Scientist: The target is the Immunity MXAN-0049 protein domain-containing protein from Deinococcus ficus.

Target sequence: MVPDIVRAALPALAFSRAAAEHLRNYLLQHGELLPLTLDGEEEAYFIYHAVRHPRVMDPAREGDAGFHFRRDRIGGHHFFQLRRYTTFFVSDQFTEAYSTANLTGLKFREVWPEAQKGPNR

Starting minibinder: SDEDDDDSPLSASSSGAVERVLAIEFEEDAAAGSPKLLKLQRAIARAQAVLDELDRERRRAGLPPQLATGRRFKVNF

Structure prediction before any mutation:
Amino acid sequence: MVPDIVRAALPALAFSRAAAEHLRNYLLQHGELLPLTLDGEEEAYFIYHAVRHPRVMDPAREGDAGFHFRRDRIGGHHFFQLRRYTTFFVSDQFTEAYSTANLTGLKFREVWPEAQKGPNR
Amino acid sequence: SDEDDDDSPLSASSSGAVERVLAIEFEEDAAAGSPKLLKLQRAIARAQAVLDELDRERRRAGLPPQLATGRRFKVNF
């Protein structure tokens, strides 16, 4: 069974028709969806073309471990790729839409904000 | 310096607050070895190579990244 979201070896993605329909508004923020005909089925999948790479990282924290997003810049970005990284990043809104549509192919790992590791009292 | 980075703030029309960011990962087990999956992955790789070459040509010409709107891809057997 082929998943709704498929990666080739580099950070190259395709989205099934269902995934493209449900996630379209997020996917088009920084790129485009280009139709793929597979085995005669028109628009079975859509190739994602990442066009814009928003600058949402704290430049003073480049080189530090972890991902250090700027709170004043990260709002509104729901699906994006950073220039220096091969993977994609998403908001909670994206993960909720993905889950609600019962799509397949992805897992998610929270990377920001850094977990609050308060001292025990 | 990369001319195709976008440093403009993007408003998601007040839907706005992003309280956390997650990296995507891929479920490896779901369809491993499927002939249809392998064919699709080859098609994705070929499509990406075409898009990468178009992006390189635009960068060489000093042009910003552009949409490839209207381009279609097809897997031939």
């Amino acid at each position: 069974m082929v998943p709704d979201i498929v990666r080739a070896a580099l950070p190259a993605l395709a989205f099934s028709r269902a995934a493209a329909e449900h996630l379209r508004n997020y996917l088009l923020q920084h790129g485009e969806l280009l139709p793929l005909t597979l085995d005669g089925e028109e628009e079975a999948y859509f190739i994602y073309h990442a066009v814009r790479h928003p600058r949402v990282m704290d430049p003073a924290r480049e080189g530090d471990a972890g991902f250090h997003f700027r709170r004043d810049r990260i709002g509104g970005h729901h699906f994006f790729q950073l220039r220096r990284y091969t993977t994609f990043f998403v908001s909670d809104q994206f993960t909720e839409a993905y889950s609600t549509a019962n799509l397949t192919g992805l897992k998610f790992r929270e990377v920001w904000p850094e977990a609050q590791k308060g001292p025990n009292r | 310096s990369d001319e195709d980075d976008d440093d403009s703030p993007l408003s998601a029309s007040s839907s706005g607050a992003v309280e956390r960011v997650l990296a995507i990962e891929f479920e490896e087990d779901a369809a491993a070895g499927s002939p249809k999956l392998l064919k699709l992955q080859r098609a994705i790789a070929r499509a990406q190579a075409v898009l990468d070459e178009l992006d390189r040509e635009r960068r060489r010409a000093g042009l910003p990244p552009q949409l490839a709107t209207g381009r279609r891809f097809k897997v031939n057997f």

Colleague: Every structure and outcome here is a computed prediction, with no binding measurements behind it.

Scientist: The first step makes L37V, K39E and K74M in the binder. L37 touches target V2 and V6, K39 forms a salt bridge with target D39, and K74 rests on target T37. What happens?

Colleague: Predicted binding is about the same, so the starting design remains the running best. V37 keeps only target V2, E39 loses the bridge, and M74 just grazes the target. Those lost contacts seem dispensable here.

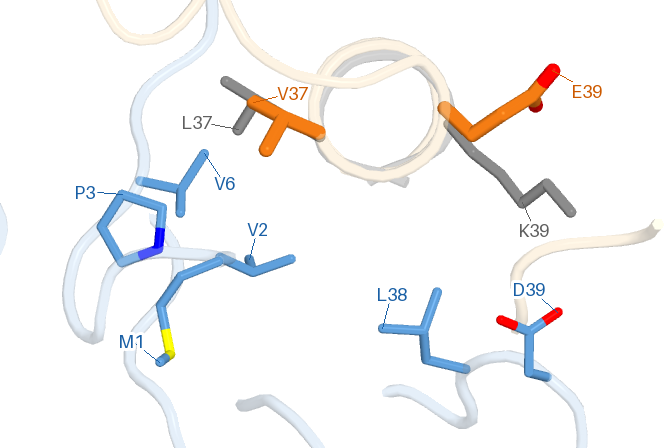
L37V and K39E near target V2, V6 and D39, with old side chains gray, new ones orange and target residues blue. Dashes in these pictures mark polar contacts in a single prediction; a bond that most other predictions lack is treated as absent in the text.

Scientist: What about A12G, Q41D and L51Y? Binder A12 has no steady contact, Q41 hydrogen-bonds to the backbone of target R7, and L51 lies against target L34 and H49.

Colleague: Predicted binding is far weaker. Binder G12 stays free and Y51 keeps the same neighbours, but D41 shifts to target A8 and A9, while binder I44 loses target A12 and L13. The helix may sit less well, though no single substitution can be blamed.

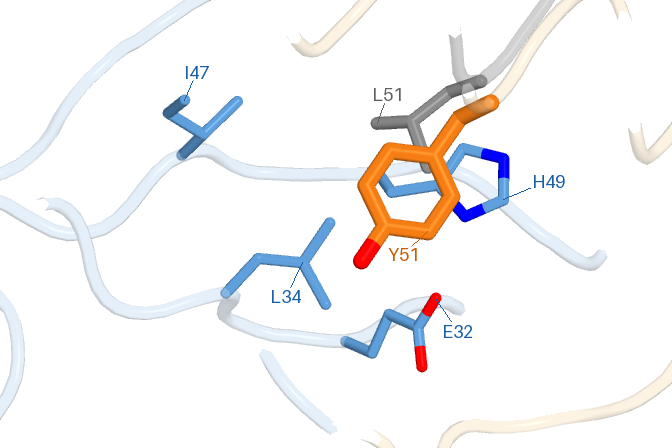
L51Y beside target L34, I47 and H49.

Scientist: And D5A? That binder aspartate forms salt bridges with target R55 and R83.

Colleague: It makes little difference to predicted binding. A5 has no lasting contact, which suggests that these loop charge pairs add little, perhaps because water competes for them.

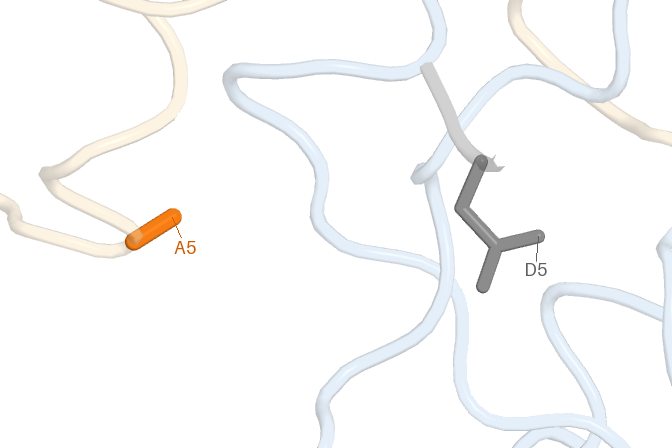
D5A, with the old binder laid onto the new pose and no target residue close enough to draw.

Scientist: F77N changes the binder's terminal residue, which leans on target D39. How does it fare?

Colleague: Predicted binding holds level. N77 only brushes D39, so the ring appears to contribute little in this design.

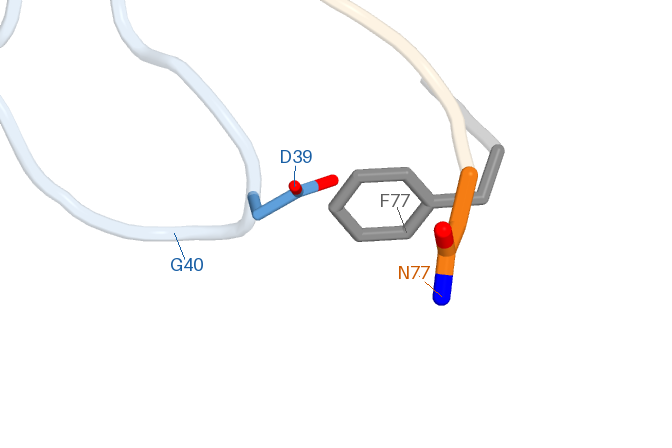
F77N near target D39 and G40.

Scientist: Next are D4E, V21P and F26K. Binder D4 pairs with target R83. V21 touches target F69, I74, F89 and W112, with backbone hydrogen bonds to V111 and W112. Binder F26 meets target R7, L13 and L106.

Colleague: Together they weaken predicted binding. E4 loses its partner, K26 hardly reaches the target, and P21 loses target F89 and the backbone bonds. Proline has no amide hydrogen for strand pairing, a plausible cause, but removing the aromatic ring could matter too.

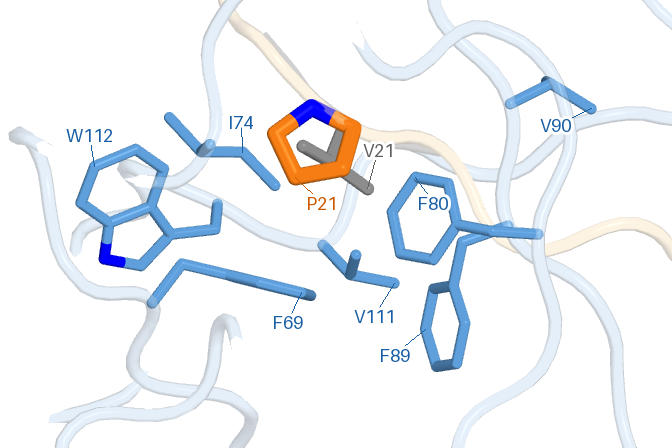
V21P among target F69, I74, F89, V111 and W112.

Scientist: How about R71Y, K74E and F77L? Binder R71 skims target L34 and P35, while K74 and F77 touch target T37 and D39 respectively.

Colleague: Predicted binding is essentially unchanged, and the start is still the running best. Y71 and L77 make only glancing contact, and E74 keeps target T37. Position 74 apparently needs no positive charge.

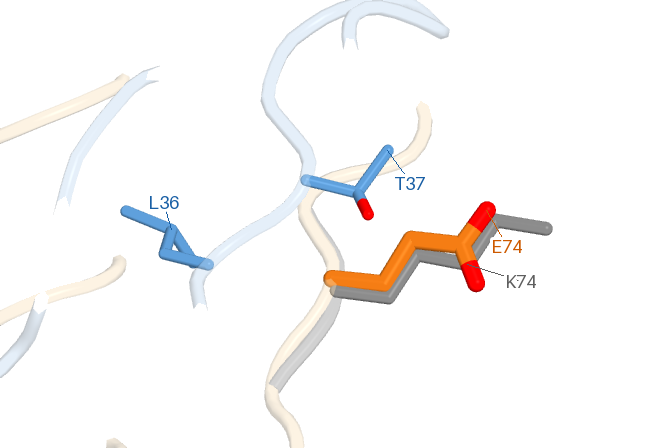
K74E beside target L36 and T37.

Scientist: And K74T alone, at that same contact with target T37?

Colleague: Predicted binding is stronger, and K74T is carried forward. T74 still touches T37. Binder L40 and F77 gain target L38, and F77 adds a backbone hydrogen bond to target D39, although some packing elsewhere is lost. Threonine branches at its beta carbon, which favors strands, so it may steady this stretch of the binder.

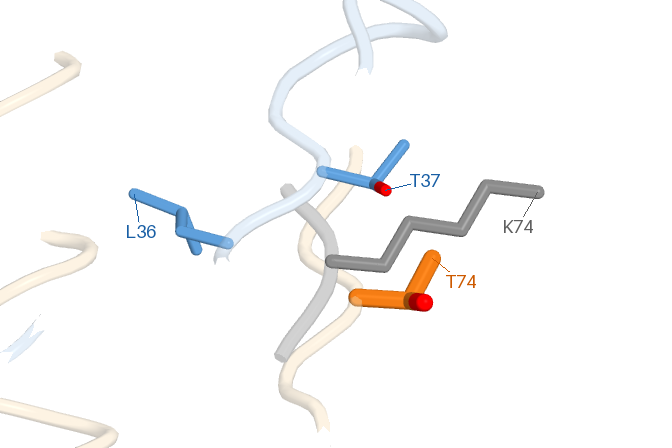
K74T beside target L36 and T37.

Scientist: Now I24L, A47L and R72N. Binder I24 sits among target F88, V90, L106 and F108, and A47 touches target I47. Binder R72 rests on target P35 and pairs with E43.

Colleague: This step gives weaker predicted binding than the running best. L24 keeps the same partners, but L47 makes only slight contact, N72 loses the salt bridge, and binder I44 loses target I47. Crowding under the helix or the missing charge pair could be responsible.

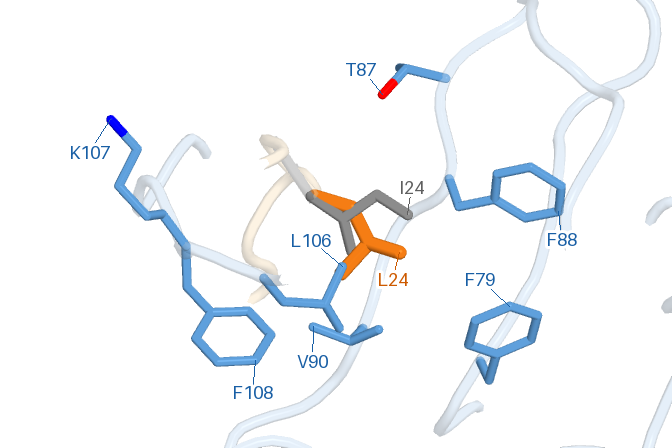
I24L among target F88, V90, L106 and F108.

Scientist: What of D29S, Q48Y and L67P? Binder D29 has no steady partner, Q48 touches target A12, and L67 touches target E32 and V51.

Colleague: The prediction is for stronger binding, so all three join K74T in the running best. S29 reaches target P3, Y48 covers target P11 and A12, and P67 keeps only target V51. Binder A43 also gains target L38. Aromatic rings often stack well on proline, and P67 may stiffen its loop, but their contributions cannot be separated.

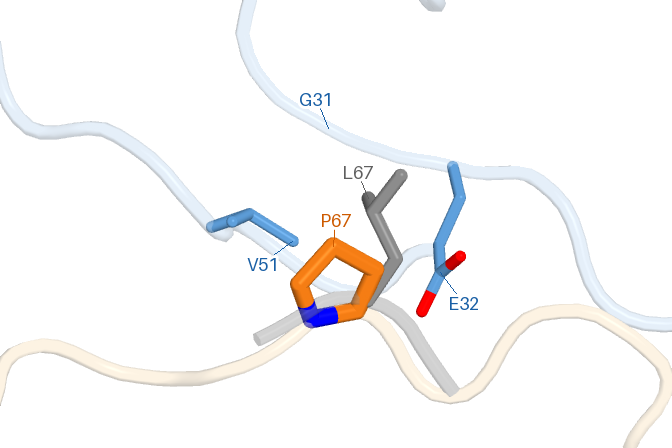
L67P near target G31, E32 and V51.

Scientist: Then come L40M, R72I and F77R. Binder L40 contacts target V6, L38 and Y45, R72 meets target P35 and E43, and F77 now holds target L38 and D39.

Colleague: Binding is predicted to be weaker. M40 keeps its neighbours, but I72 cannot form the salt bridge, R77 scarcely meets the target, and binder K39 loses its bridge to target D39. Both sets that replace R72 lose ground, which hints at a role for its charge without proving one.

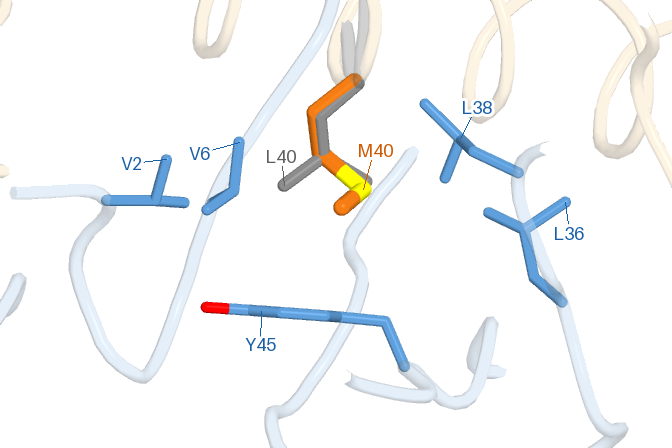
L40M among target V6, L38 and Y45.

Scientist: What does G16V do? This binder glycine has no steady target contact in the running best.

Colleague: Predicted binding stays about where it is. V16 finds no partner either, so the loop probably has room for a side chain but little use for one.

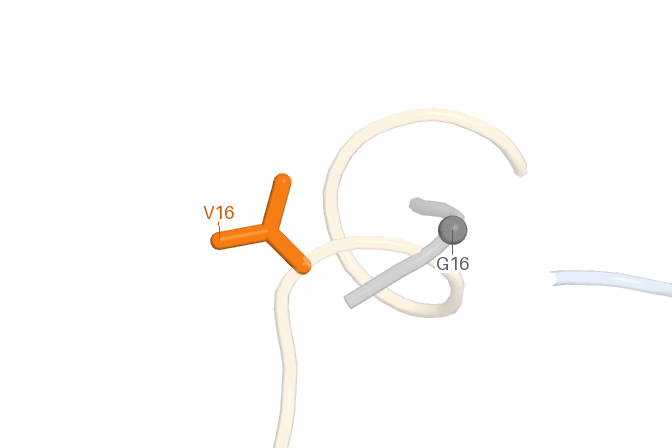
G16V, with the old binder overlaid on the new pose and no target residue near enough to show.

Scientist: And E19D? The binder's glutamate only grazes target I74, G75, Q93 and W112.

Colleague: There is no appreciable change in predicted binding. D19 lightly brushes target D92, W112 and P113, and both acids seem peripheral.

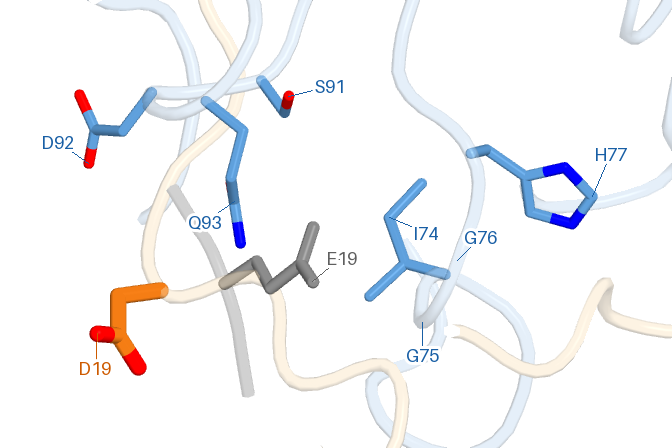
E19D near target I74, G75, D92 and Q93.

Scientist: Consider L22F, Q41W and A47W. Binder L22 lies against target V90, F108, R109 and E110. Q41 bonds to target R7's backbone, and A47 touches target I47.

Colleague: Predicted binding comes out much weaker. F22 reaches additional target residues, S91, D92 and T95, and W47 still touches target I47. However, W41 trades its hydrogen bond for contact with target A8, and binder A43 loses target L38. The larger rings may overfill a close fit. Q41 is also replaced in the earlier large setback, though never alone.

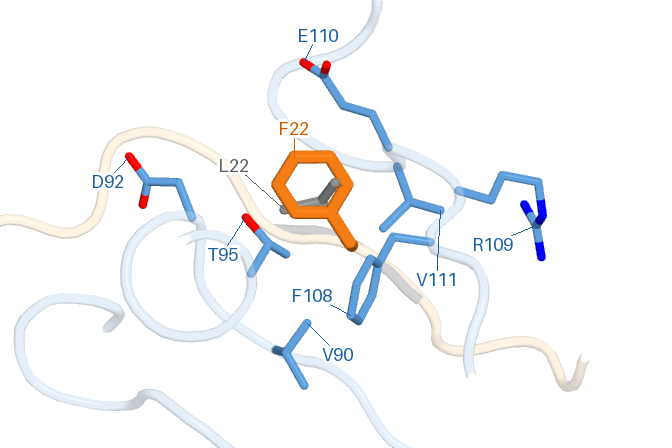
L22F among target V90, D92, T95 and F108.

Scientist: What about F73I? The binder's ring touches target L34, L36 and I47, and its backbone pairs with target P35 and T37.

Colleague: That weakens predicted binding. I73 preserves the backbone pairing but no longer reaches target I47. Isoleucine suits a strand, yet it seems too short to span this hydrophobic patch.

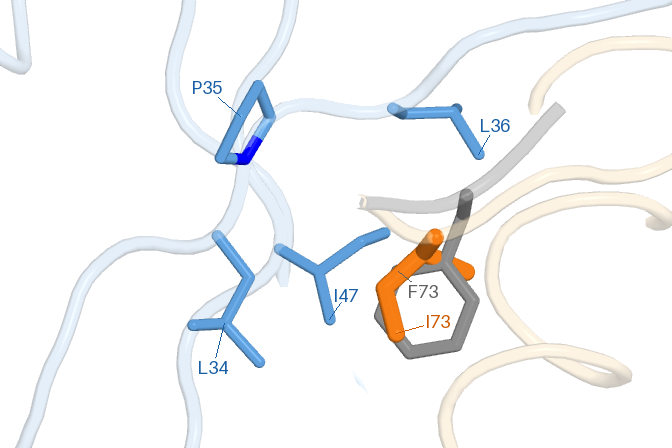
F73I beside target L34, P35, L36 and I47.

Scientist: And L51I, where the binder's leucine meets target L34 and H49?

Colleague: The two designs are about equal in predicted binding, so leucine stays. I51 keeps both partners, suggesting that either shape serves at this size.

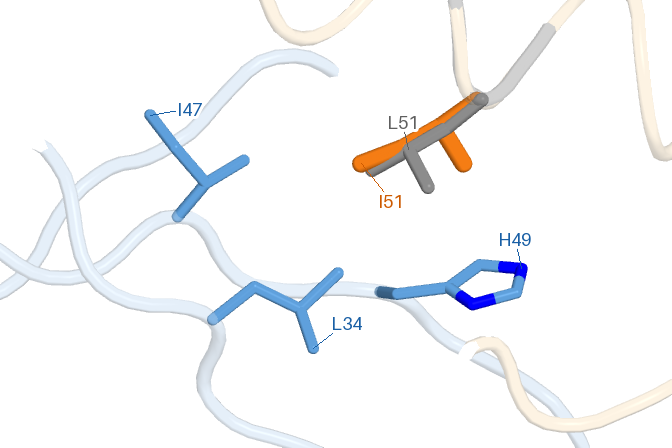
L51I beside target L34, I47 and H49.

Scientist: How does I24N fare? The binder's isoleucine contacts target F88, V90, L106 and F108, with backbone bonds to T87 and F88.

Colleague: Predicted binding is weaker. N24 retains those bonds and even adds one to target F88's backbone, but it loses target V90. Placing a polar amide in a hydrophobic pocket probably costs more than the added bond repays.

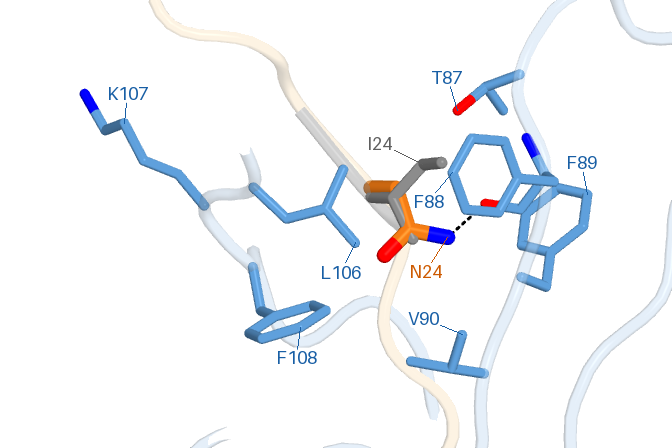
I24N among target F88, V90, L106 and F108.

Scientist: Next is I44K. This binder helix residue touches target V6, A8, A12, L13, A14 and I47.

Colleague: Far weaker binding is predicted. K44 keeps most of those neighbours and hydrogen-bonds to target A12's backbone, but loses target V6. The likely penalty is burying a charge with no acidic partner to make up for the water it gives up.

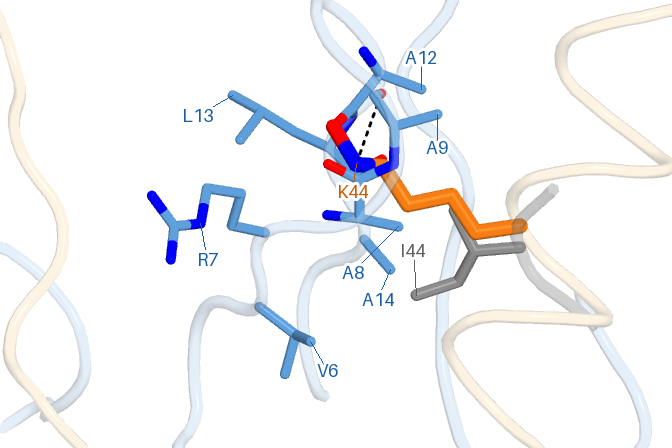
I44K among target V6, A8, A12, L13 and A14.

Scientist: What about P67M, T69I and F77E? Binder P67 touches target V51, T69 hydrogen-bonds to target E32, and F77 holds target L38 and D39.

Colleague: The combination leaves predicted binding weaker. M67 moves from target V51 to E32, I69 loses the hydrogen bonds, and E77 only skims target D39. The loop may lose its anchoring, and the new acid may be repelled by D39.

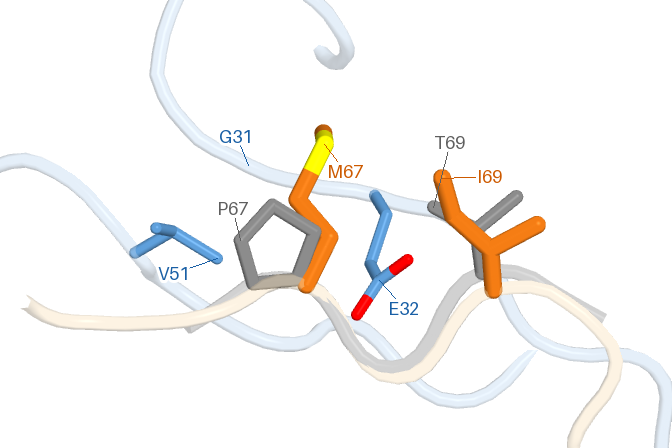
P67M and T69I near target G31, E32 and V51.

Scientist: And T74S, where the binder's threonine rests on target T37?

Colleague: With serine, predicted binding is weaker. S74 makes only faint contact with target L36 and T37, and binder F77 loses its packing against target L38 and its bond to D39. Serine keeps the hydroxyl but lacks the methyl, supporting the idea that threonine's branched shape is what helps.

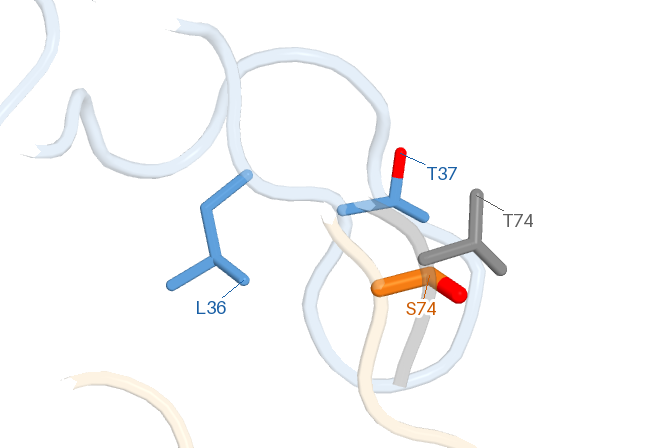
T74S beside target L36 and T37.

Scientist: Which design is best overall?

Colleague: The one carrying D29S, Q48Y, L67P and K74T. Its predicted binding is far stronger than the starting design's, and its interface is modelled with confidence.

Final sequence: SDEDDDDSPLSASSSGAVERVLAIEFEESAAAGSPKLLKLQRAIARAYAVLDELDRERRRAGLPPQPATGRRFTVNF

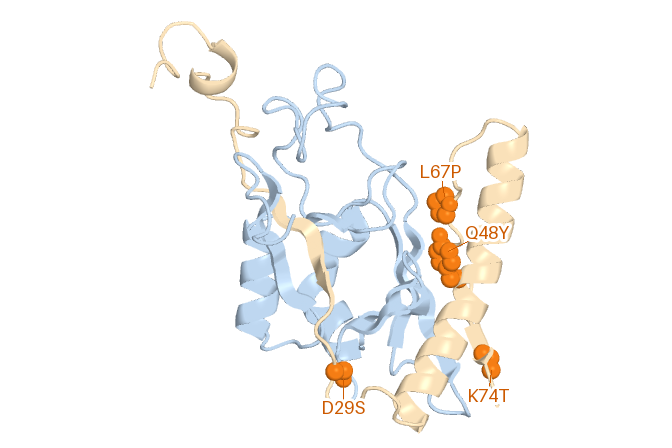
The whole final complex, with the target pale blue, the binder pale orange and the side chains changed by D29S, Q48Y, L67P and K74T as orange spheres.

Scientist: So what does this target want from a binder?

Colleague: The predictions favor two binder strands that pair with the target's backbone, plus a closely fitting helix. On the first strand, that means a residue able to donate a backbone hydrogen bond at 21 and a hydrophobic side chain at 24, facing target V90, L106 and F108. On the helix, they favor nonpolar I44 against target V6 and L13, and accept leucine or isoleucine at binder position 51. On the second strand, they prefer the reach of F73 and the branching of T74.

Binder S29, Y48 and P67 are supported only as a group. The case for keeping F26, Q41, a small residue at 47, T69 and R72 also rests on combined substitutions, while binder positions 5, 16 and 19 tolerate the changes tried.

The predictions argue against polar or charged groups in the hydrophobic pockets, and probably against proline in the first strand or several bulky additions at once. An extra hydrogen bond or contact does not appear to rescue a side chain that suits its surroundings poorly.